Side-chain recognition on a Hymenobacter STAS/SEC14 protein

The surface covered by the binder is largely helical. It runs from an acidic loop, across a patch of aliphatic and aromatic side chains, to a stretch rich in asparagine and glutamine. It belongs to a STAS/SEC14 domain-containing protein from Hymenobacter, and the sequence shown may be a single domain of that protein. Nothing here was measured in an experiment: structures and binding effects alike are computed predictions.

Target sequence: MPATTPVSGFSSDYLTIDYRPDLHLLTLRWLRDVTFSELQAGFQAAHAAARTAGATRWLIDVRRRLEMDAVPSTWVANQLLPVVAAELPGTLQVAYLLAPARHEAIQTVPNLKNAVLQAQAPSQPYRLQVFIDEGEAVRWACSL

Starting design, a 64-residue minibinder: SEEESKKYAKKVKKESYEMIKKNNFDELEKKNLYSIAEEIESYTDDRIEMAIEVFKIFYDAKNR

Modelled complex:
């Protein structure tokens, strides 16, 4: 049994999307900073894959993303993820995997801190946590 | 041009502040939106377009 299953029909130089059927885990790995068009296309593909597989466990690896502003994550948290959560049968759990510098920045830089707080608000129809260790991120994403 | 981009960024920033002030966002929403608005003049054009969509999302949620 393969450890991951690539998402068919999506090919890009900025994002890989893999599904682990044994874990019911969808993994997005962002390979560089992206434009808004690329962000939308990549997350649209991830959404389609999640709908097809019924994947309520997501790992989003942004360790290779260098830009430190909150706009992309705010769009994801307030447009993309609520739509996904409304269409899936269980609780959507999203584990973000961050480089250590970004993990530190979300504690100290107001725009990043506020974006994470918004994404973690009790009113969100999904649950989101941040990690620097991939094993811990996967364990948490799969805990429900 | 660069000058046109700077003028556009300032216009978007001003409109963003006006939108935030005229709507009943909660405190966390306001902190998030003001944080973005404060940085608009430092953004690339692509990031400004993304920020505009973010403001629209929050506006639409309050005014459905």
């Amino acid at each position: 049994m393969p450890a991951t299953t690539p998402v068919s029909g999506f090919s890009s130089d900025y994002l890989t999307i893999d599904y682990r059927p044994d874990l019911h885990l969808l993994t997005l790995r962002w390979l560089r900073d992206v434009t808004f068009s690329e962000l939308q296309a990549g997350f649209q593909a991830a959404h389609a894959a999640a709908r097809t597989a019924g994947a309520t466990r997501w790992l989003i690896d942004v360790r290779r993303r260098l830009e430190m502003d909150a706009v992309p994550s705010t769009w994801v948290a307030n447009q993309l993820l609520p739509v996904v959560a409304a269409e899936l049968p269980g609780t959507l759990q999203v584990a973000y995997l961050l480089a250590p510098a970004r993990h530190e920045a979300i504690q100290t830089v107001p725009n990043l801190k506020n974006a994470v707080l918004q994404a973690q608000a009790p009113s969100q129809p999904y649950r989101l946590q941040v990690f620097i260790d991939e094993g811990e991120a996967v364990r948490w994403a799969c805990s429900l | 041009s660069e000058e046109e981009s700077k003028k556009y960024a300032k216009k978007v920033k001003k409109e963003s502040y006006e939108m935030i002030k005229k709507n009943n966002f909660d405190e966390l929403e306001k902190k998030n939106l003001y944080s973005i608005a404060e940085e608009i003049e430092s953004y690339t054009d692509d990031r400004i377009e993304m920020a505009i969509e973010v403001f629209k999302i929050f506006y639409d949620a309050k005014n459905r």

The binder's second helix lies against target residues V71, T74, N111, N114, L117 and Q118. Its third helix extends from the target's F36 and the acidic pair E67 and D69, past V71 and P72, to W75, N78 and Q79. Every mutation is made in the binder, and each variant is compared with the current lead, the best design up to that point.

1. When R47D is applied, contact with the target is predicted to weaken sharply. In the starting design, binder R47 forms salt bridges with target E67 and D69 and lies against V71 and P72. With aspartate, the model cannot place the binder reliably. A likely reason is that a short, negative side chain now faces an acidic loop, turning attraction into repulsion.

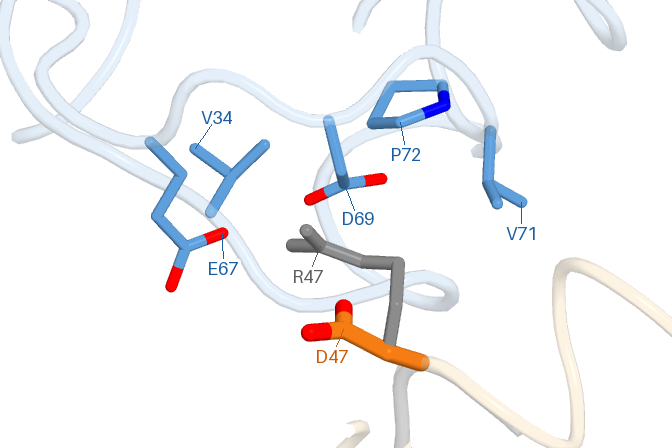
R47D laid onto the earlier design's pose near target E67, D69, V71 and P72, with the old side chain gray, the new one orange and target residues blue. These views use one predicted model apiece and draw its polar contacts as dashes; the discussion ignores those that don't recur across predictions.

2. What happens to predicted binding with E53Q is that it stays about the same. Glutamate and glutamine both rest against target F36 from the third helix. They have nearly the same shape, so the charge here seems to matter little. The starting design remains the current lead.

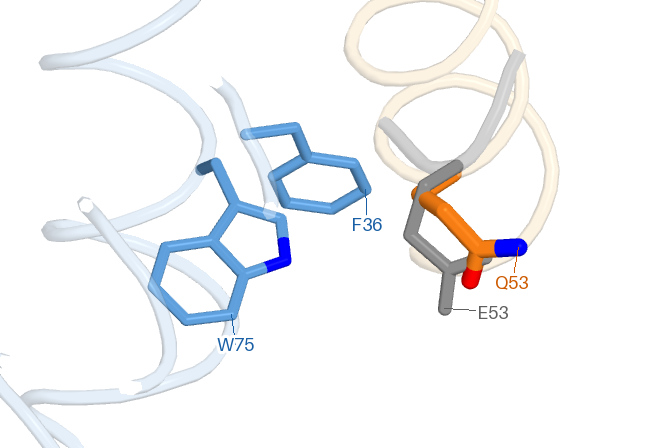
E53Q beside target F36 and W75.

3. Under F58L, the modelled interface becomes weaker. The binder's phenylalanine spans target T74, N78 and Q118, whereas leucine reaches only N78. Contacts shift elsewhere too: binder N32 gains a hydrogen bond to target T74, while binder I36 loses touch with that threonine. The broad ring probably bridges a gap that leucine cannot fill, and F58 is retained.

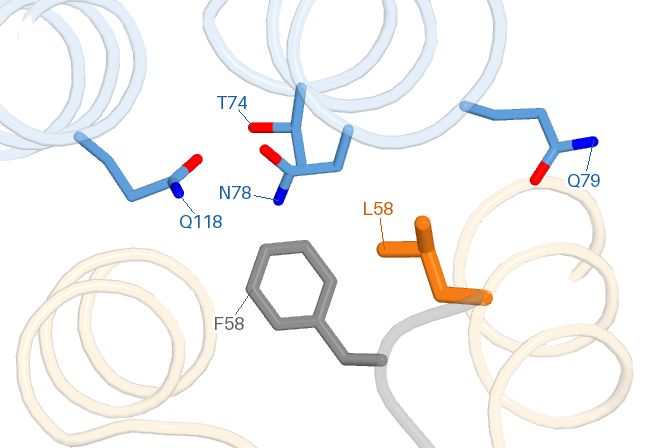
F58L with target T74, N78, Q79 and Q118.

4. Per the model, L28I probably boosts affinity for the target. Isoleucine meets the same target residues as leucine, L117 and Q118, and binder N32, a turn along the second helix, now touches Q118 as well. Moving the branch closer to the backbone may let this part of the helix sit more snugly. The variant becomes the current lead, and L28I is carried forward.

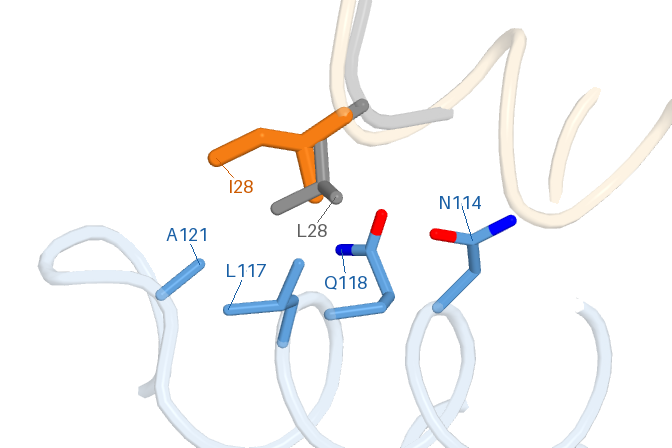
L28I with target N114, L117, Q118 and A121.

5. When M50I is applied, the hold on the target is expected to weaken. Methionine reaches from the third helix into a hydrophobic cluster of target F36, L39, V71 and P72, of which isoleucine keeps only F36 and V71. Binder D46 also loses its grip on target T35 and F36, and new contacts elsewhere, including a hydrogen bond from binder E53 to target W75, do not compensate. The cluster appears to need a long, flexible chain.

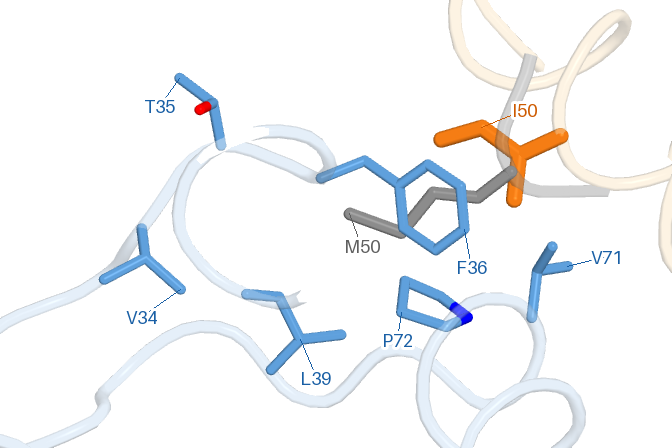
M50I among target F36, L39, V71 and P72.

6. With S35N, computed binding goes down steeply. In the current lead, binder S35 touches target N111 and forms a hydrogen bond with N114. Asparagine still touches N111, but that bond disappears, as does one from the backbone of binder K31 to N114. Although an amide can form hydrogen bonds, it is probably too long for the spacing that suits the serine hydroxyl.

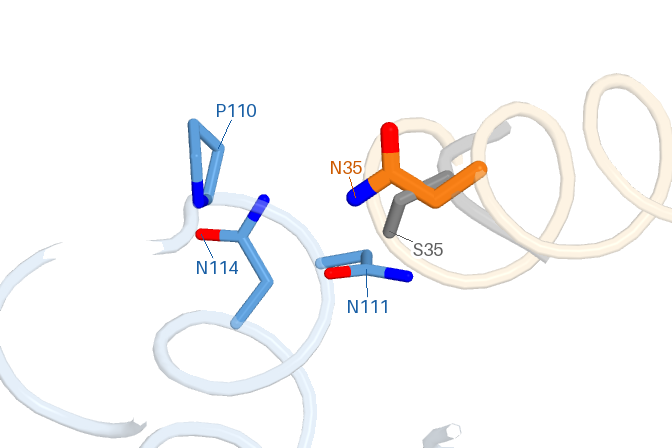
S35N beside target P110, N111 and N114.

7. Under I36M, the predicted interface becomes much weaker. Both side chains reach from the second helix to target V71 and T74, and the only contact lost is between binder N32 and target Q118. That hardly explains so large a drop, though the compact shape of isoleucine may fit better than a flexible chain.

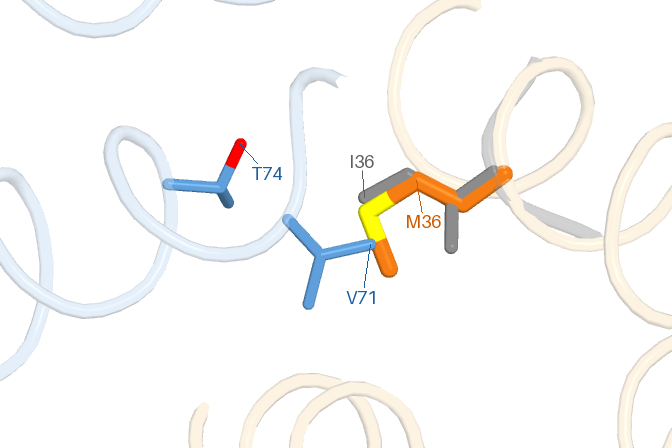
I36M against target V71 and T74.

8. Per the model, V54L probably lowers affinity a great deal. Binder V54 sits on the third helix against target T74 and W75, and with leucine no dependable arrangement of the complex emerges. Both residues are hydrophobic, which points to shape: the helices may approach too closely here to admit another carbon.

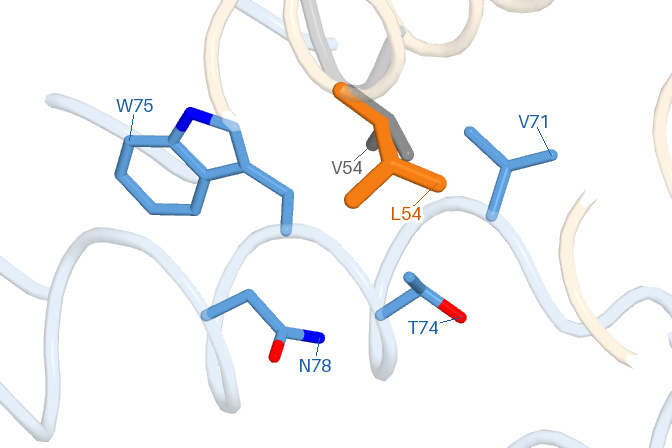
V54L superimposed on the earlier design's pose, with target V71, T74, W75 and N78.

9. When V54M is applied, the association should weaken greatly, according to the model. The binder's position is again uncertain, so no new contacts can be assigned in place of those with target T74 and W75. Methionine bends more freely than leucine, yet both extend further than valine, which supports the idea of a limit on length. V54 stays.

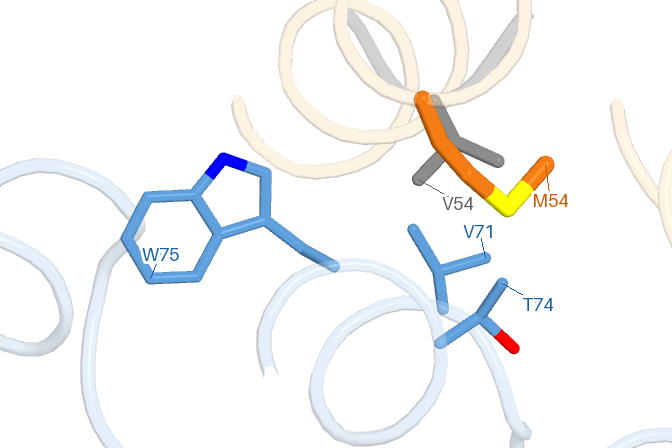
V54M superimposed on the earlier design's pose, with target V71, T74 and W75.

10. What happens to modelled binding with Y43W is that it falls a long way. Binder Y43 lies in the loop between the second and third helices and touches target D69 and V71. The tryptophan variant has no well-defined binding mode. Its fused rings may be too bulky for this corner, or the tyrosine hydroxyl may be missed.

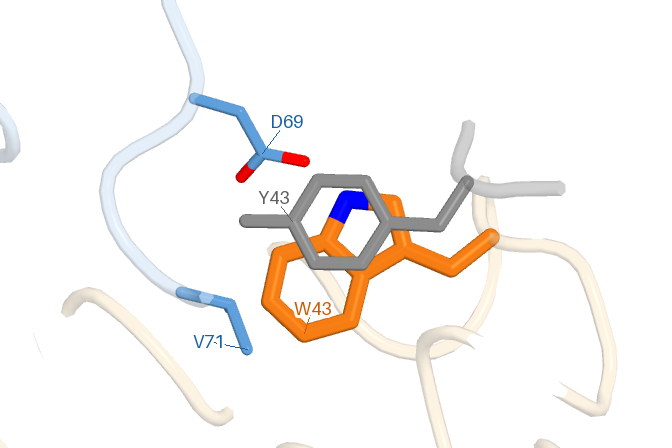
Y43W near target D69 and V71.

11. Under R47M, the interface is expected to become far weaker. Methionine keeps a long chain that could in principle cover target V71 and P72, but it cannot form arginine's salt bridges with E67 and D69, and the model finds no convincing placement. Unlike aspartate, it brings no repulsion, so losing the charged head group seems damaging in itself.

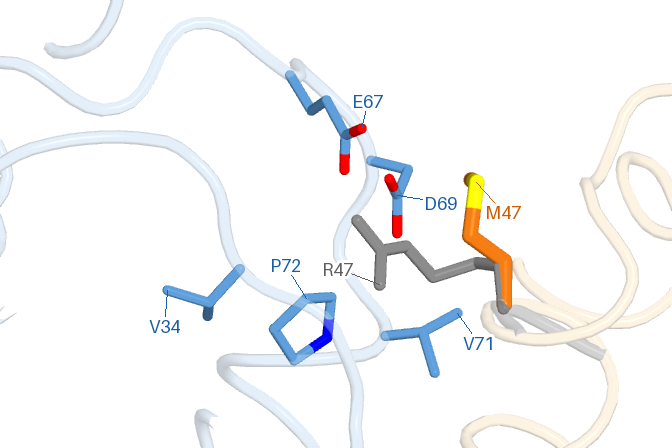
R47M laid onto the earlier design's pose, with target V34, E67, D69, V71 and P72.

12. Per the model, S35A probably cuts affinity severely. Alanine keeps the contact with target N111 but has no hydroxyl to offer N114. The backbone bond from binder K31 to N114 also goes, and binder N32 loses contact with target N114 and Q118. Since both a smaller and a larger replacement break the same bonds, serine seems to be valued for a precisely placed hydroxyl.

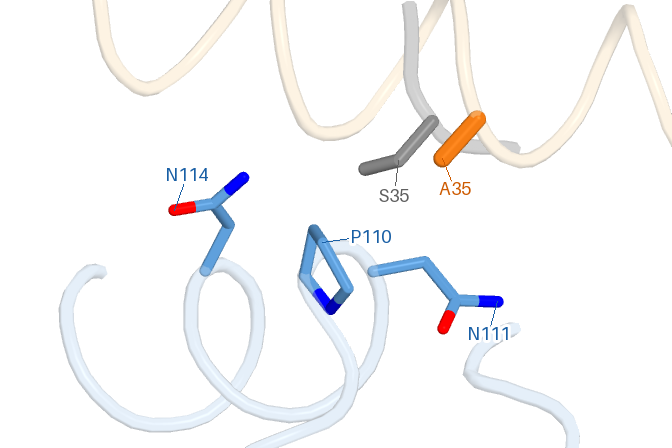
S35A beside target P110, N111 and N114.

13. When I36Y is applied, contact with the target is predicted to weaken drastically. Isoleucine fits against target V71 and T74, whereas the tyrosine variant cannot be positioned with any certainty. A large, rigid ring plausibly crowds this spot. Together with the methionine result, this suggests a preference for a compact, branched side chain.

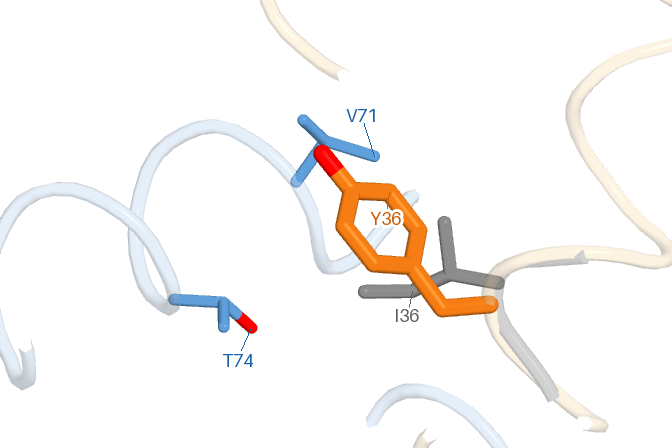
I36Y superimposed on the earlier design's pose, with target V71 and T74.

14. With I57N, predicted binding goes up. Isoleucine, late in the third helix, touches target N78 and Q79, while asparagine touches only Q79. Elsewhere, binder I28 gains target A121, binder N32 forms a hydrogen bond to target T74, and binder A51 loses target V71. A small amide may suit these polar surroundings and let the binder settle differently. The new contacts cannot be the whole explanation, since each also appears in a variant that fared worse. This design becomes the current lead, carrying L28I + I57N.

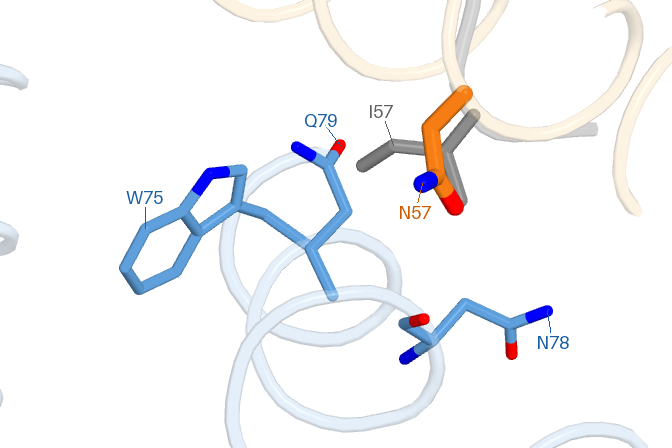
I57N with target W75, N78 and Q79.

15. Under E39G, the computed interface becomes weaker. Binder E39, on the second helix, rests against target N111 and forms a hydrogen bond with it. Glycine makes no lasting contact, and the return of binder A51 to target V71 does not make up the difference. The missing bond is a likely cause, although glycine also tends to destabilize helices.

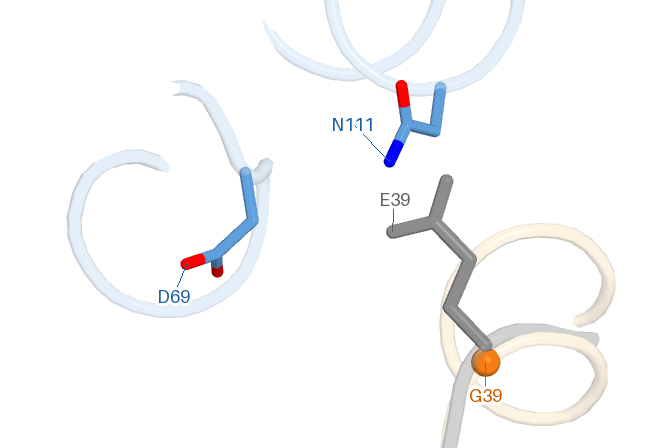
E39G with target D69 and N111.

16. Per the model, R47F probably reduces affinity by a wide margin. In the current lead, arginine forms salt bridges with target E67 and D69 and a hydrogen bond to the backbone of V34, despite the like charge of target R65 nearby. Phenylalanine touches only target F36 and P72, and the distant second helix loses contacts with target L117 and N114. As with methionine, hydrophobic bulk appears to be no substitute for arginine's polar interactions.

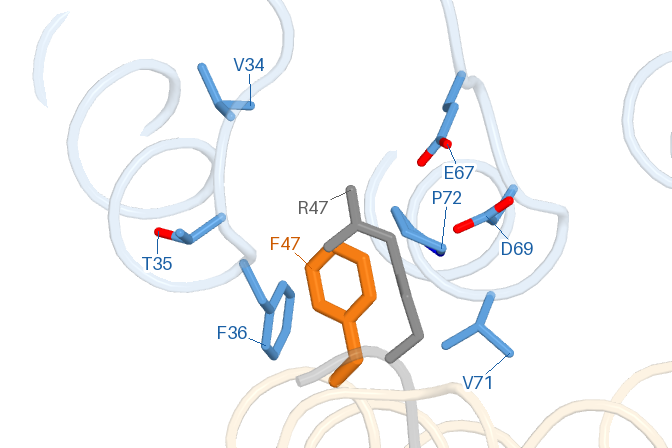
R47F among target V34, F36, E67, D69, V71 and P72.

17. When D46E is applied, the hold on the target is expected to weaken considerably. At the start of the third helix, binder D46 lies against target T35 and F36 and forms a hydrogen bond with the F36 backbone. Glutamate keeps no stable contact. Binder M50 also loses target L39, and binder E39 loses its bond to target N111. The charge is unchanged, so the extra methylene probably carries the carboxylate past its partner.

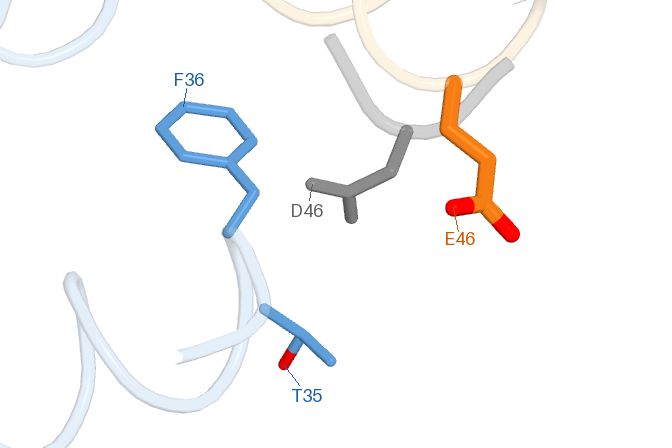
D46E beside target T35 and F36.

18. What happens to predicted binding with N32H is that it drops sharply. Binder N32 forms a hydrogen bond with target T74 and touches N114 and Q118. Histidine keeps all of these and adds a bond to the backbone of target A115. Its neighbours lose out, however: binder I28 leaves target A121, binder K31 no longer rests against target N114, and binder S35 loses its bond to N114. The ring may gain its own contacts by nudging the second helix out of place.

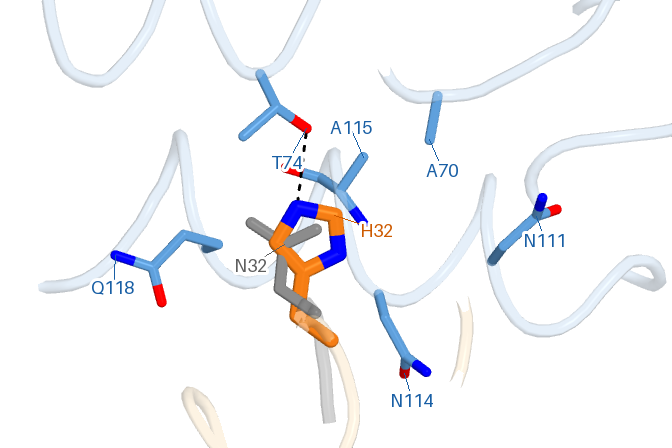
N32H among target T74, N111, N114, A115 and Q118.

19. Under E53I, the modelled interface becomes neither appreciably stronger nor weaker. Isoleucine touches target F36, just as glutamate and glutamine do. Acidic, neutral polar and hydrophobic side chains all fare alike, which suggests a peripheral contact with little chemical preference. E53 is retained.

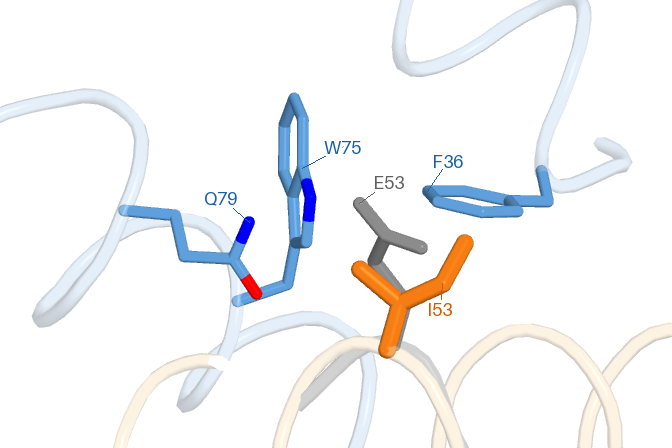
E53I with target F36, W75 and Q79.

The best design overall is variant 14, carrying L28I + I57N. It is predicted to bind far better than the starting design, and its interface is modelled with confidence.

Final sequence: SEEESKKYAKKVKKESYEMIKKNNFDEIEKKNLYSIAEEIESYTDDRIEMAIEVFKNFYDAKNR

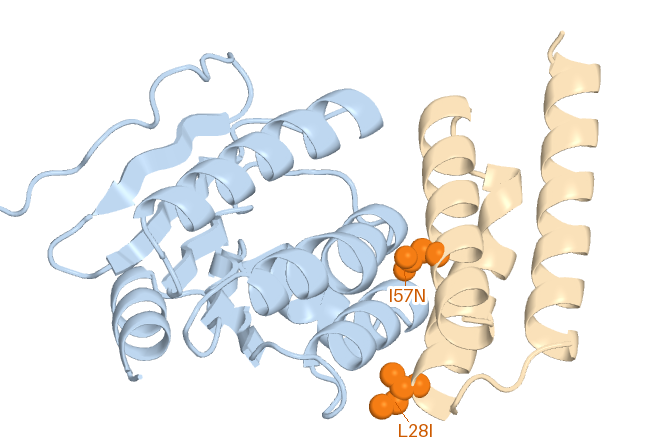
The whole final complex, with the target pale blue, the binder pale orange and the side chains that differ from the start shown as orange spheres.

For this target, the predictions favor a closely fitted hydrophobic centre with polar anchors on either side. In the centre, they favor compact, branched I36 and V54 on the binder against the target's V71, T74 and W75, and a long M50 reaching the cluster around target F36 and L39. Binder Y43 beside target V71 and binder F58 across target T74, N78 and Q118 do better than the larger and smaller replacements tried, respectively.

On one side, the favored anchors are binder R47, facing target E67 and D69, and the short binder D46, bonded to the backbone of target F36. On the other, they are binder N32, S35 and E39, bonded to target T74, N114 and N111 respectively. At the margins, binder position 28 prefers isoleucine to leucine, position 57 prefers asparagine to isoleucine, and position 53 tolerates varied chemistry.

The predictions argue against removing or reversing the positive charge at binder position 47, lengthening the side chains at 36, 46 or 54, shortening those at 39 or 50, and replacing the hydroxyl at 35. They also disfavor a ring at 32, where added contacts come at the expense of neighbouring ones.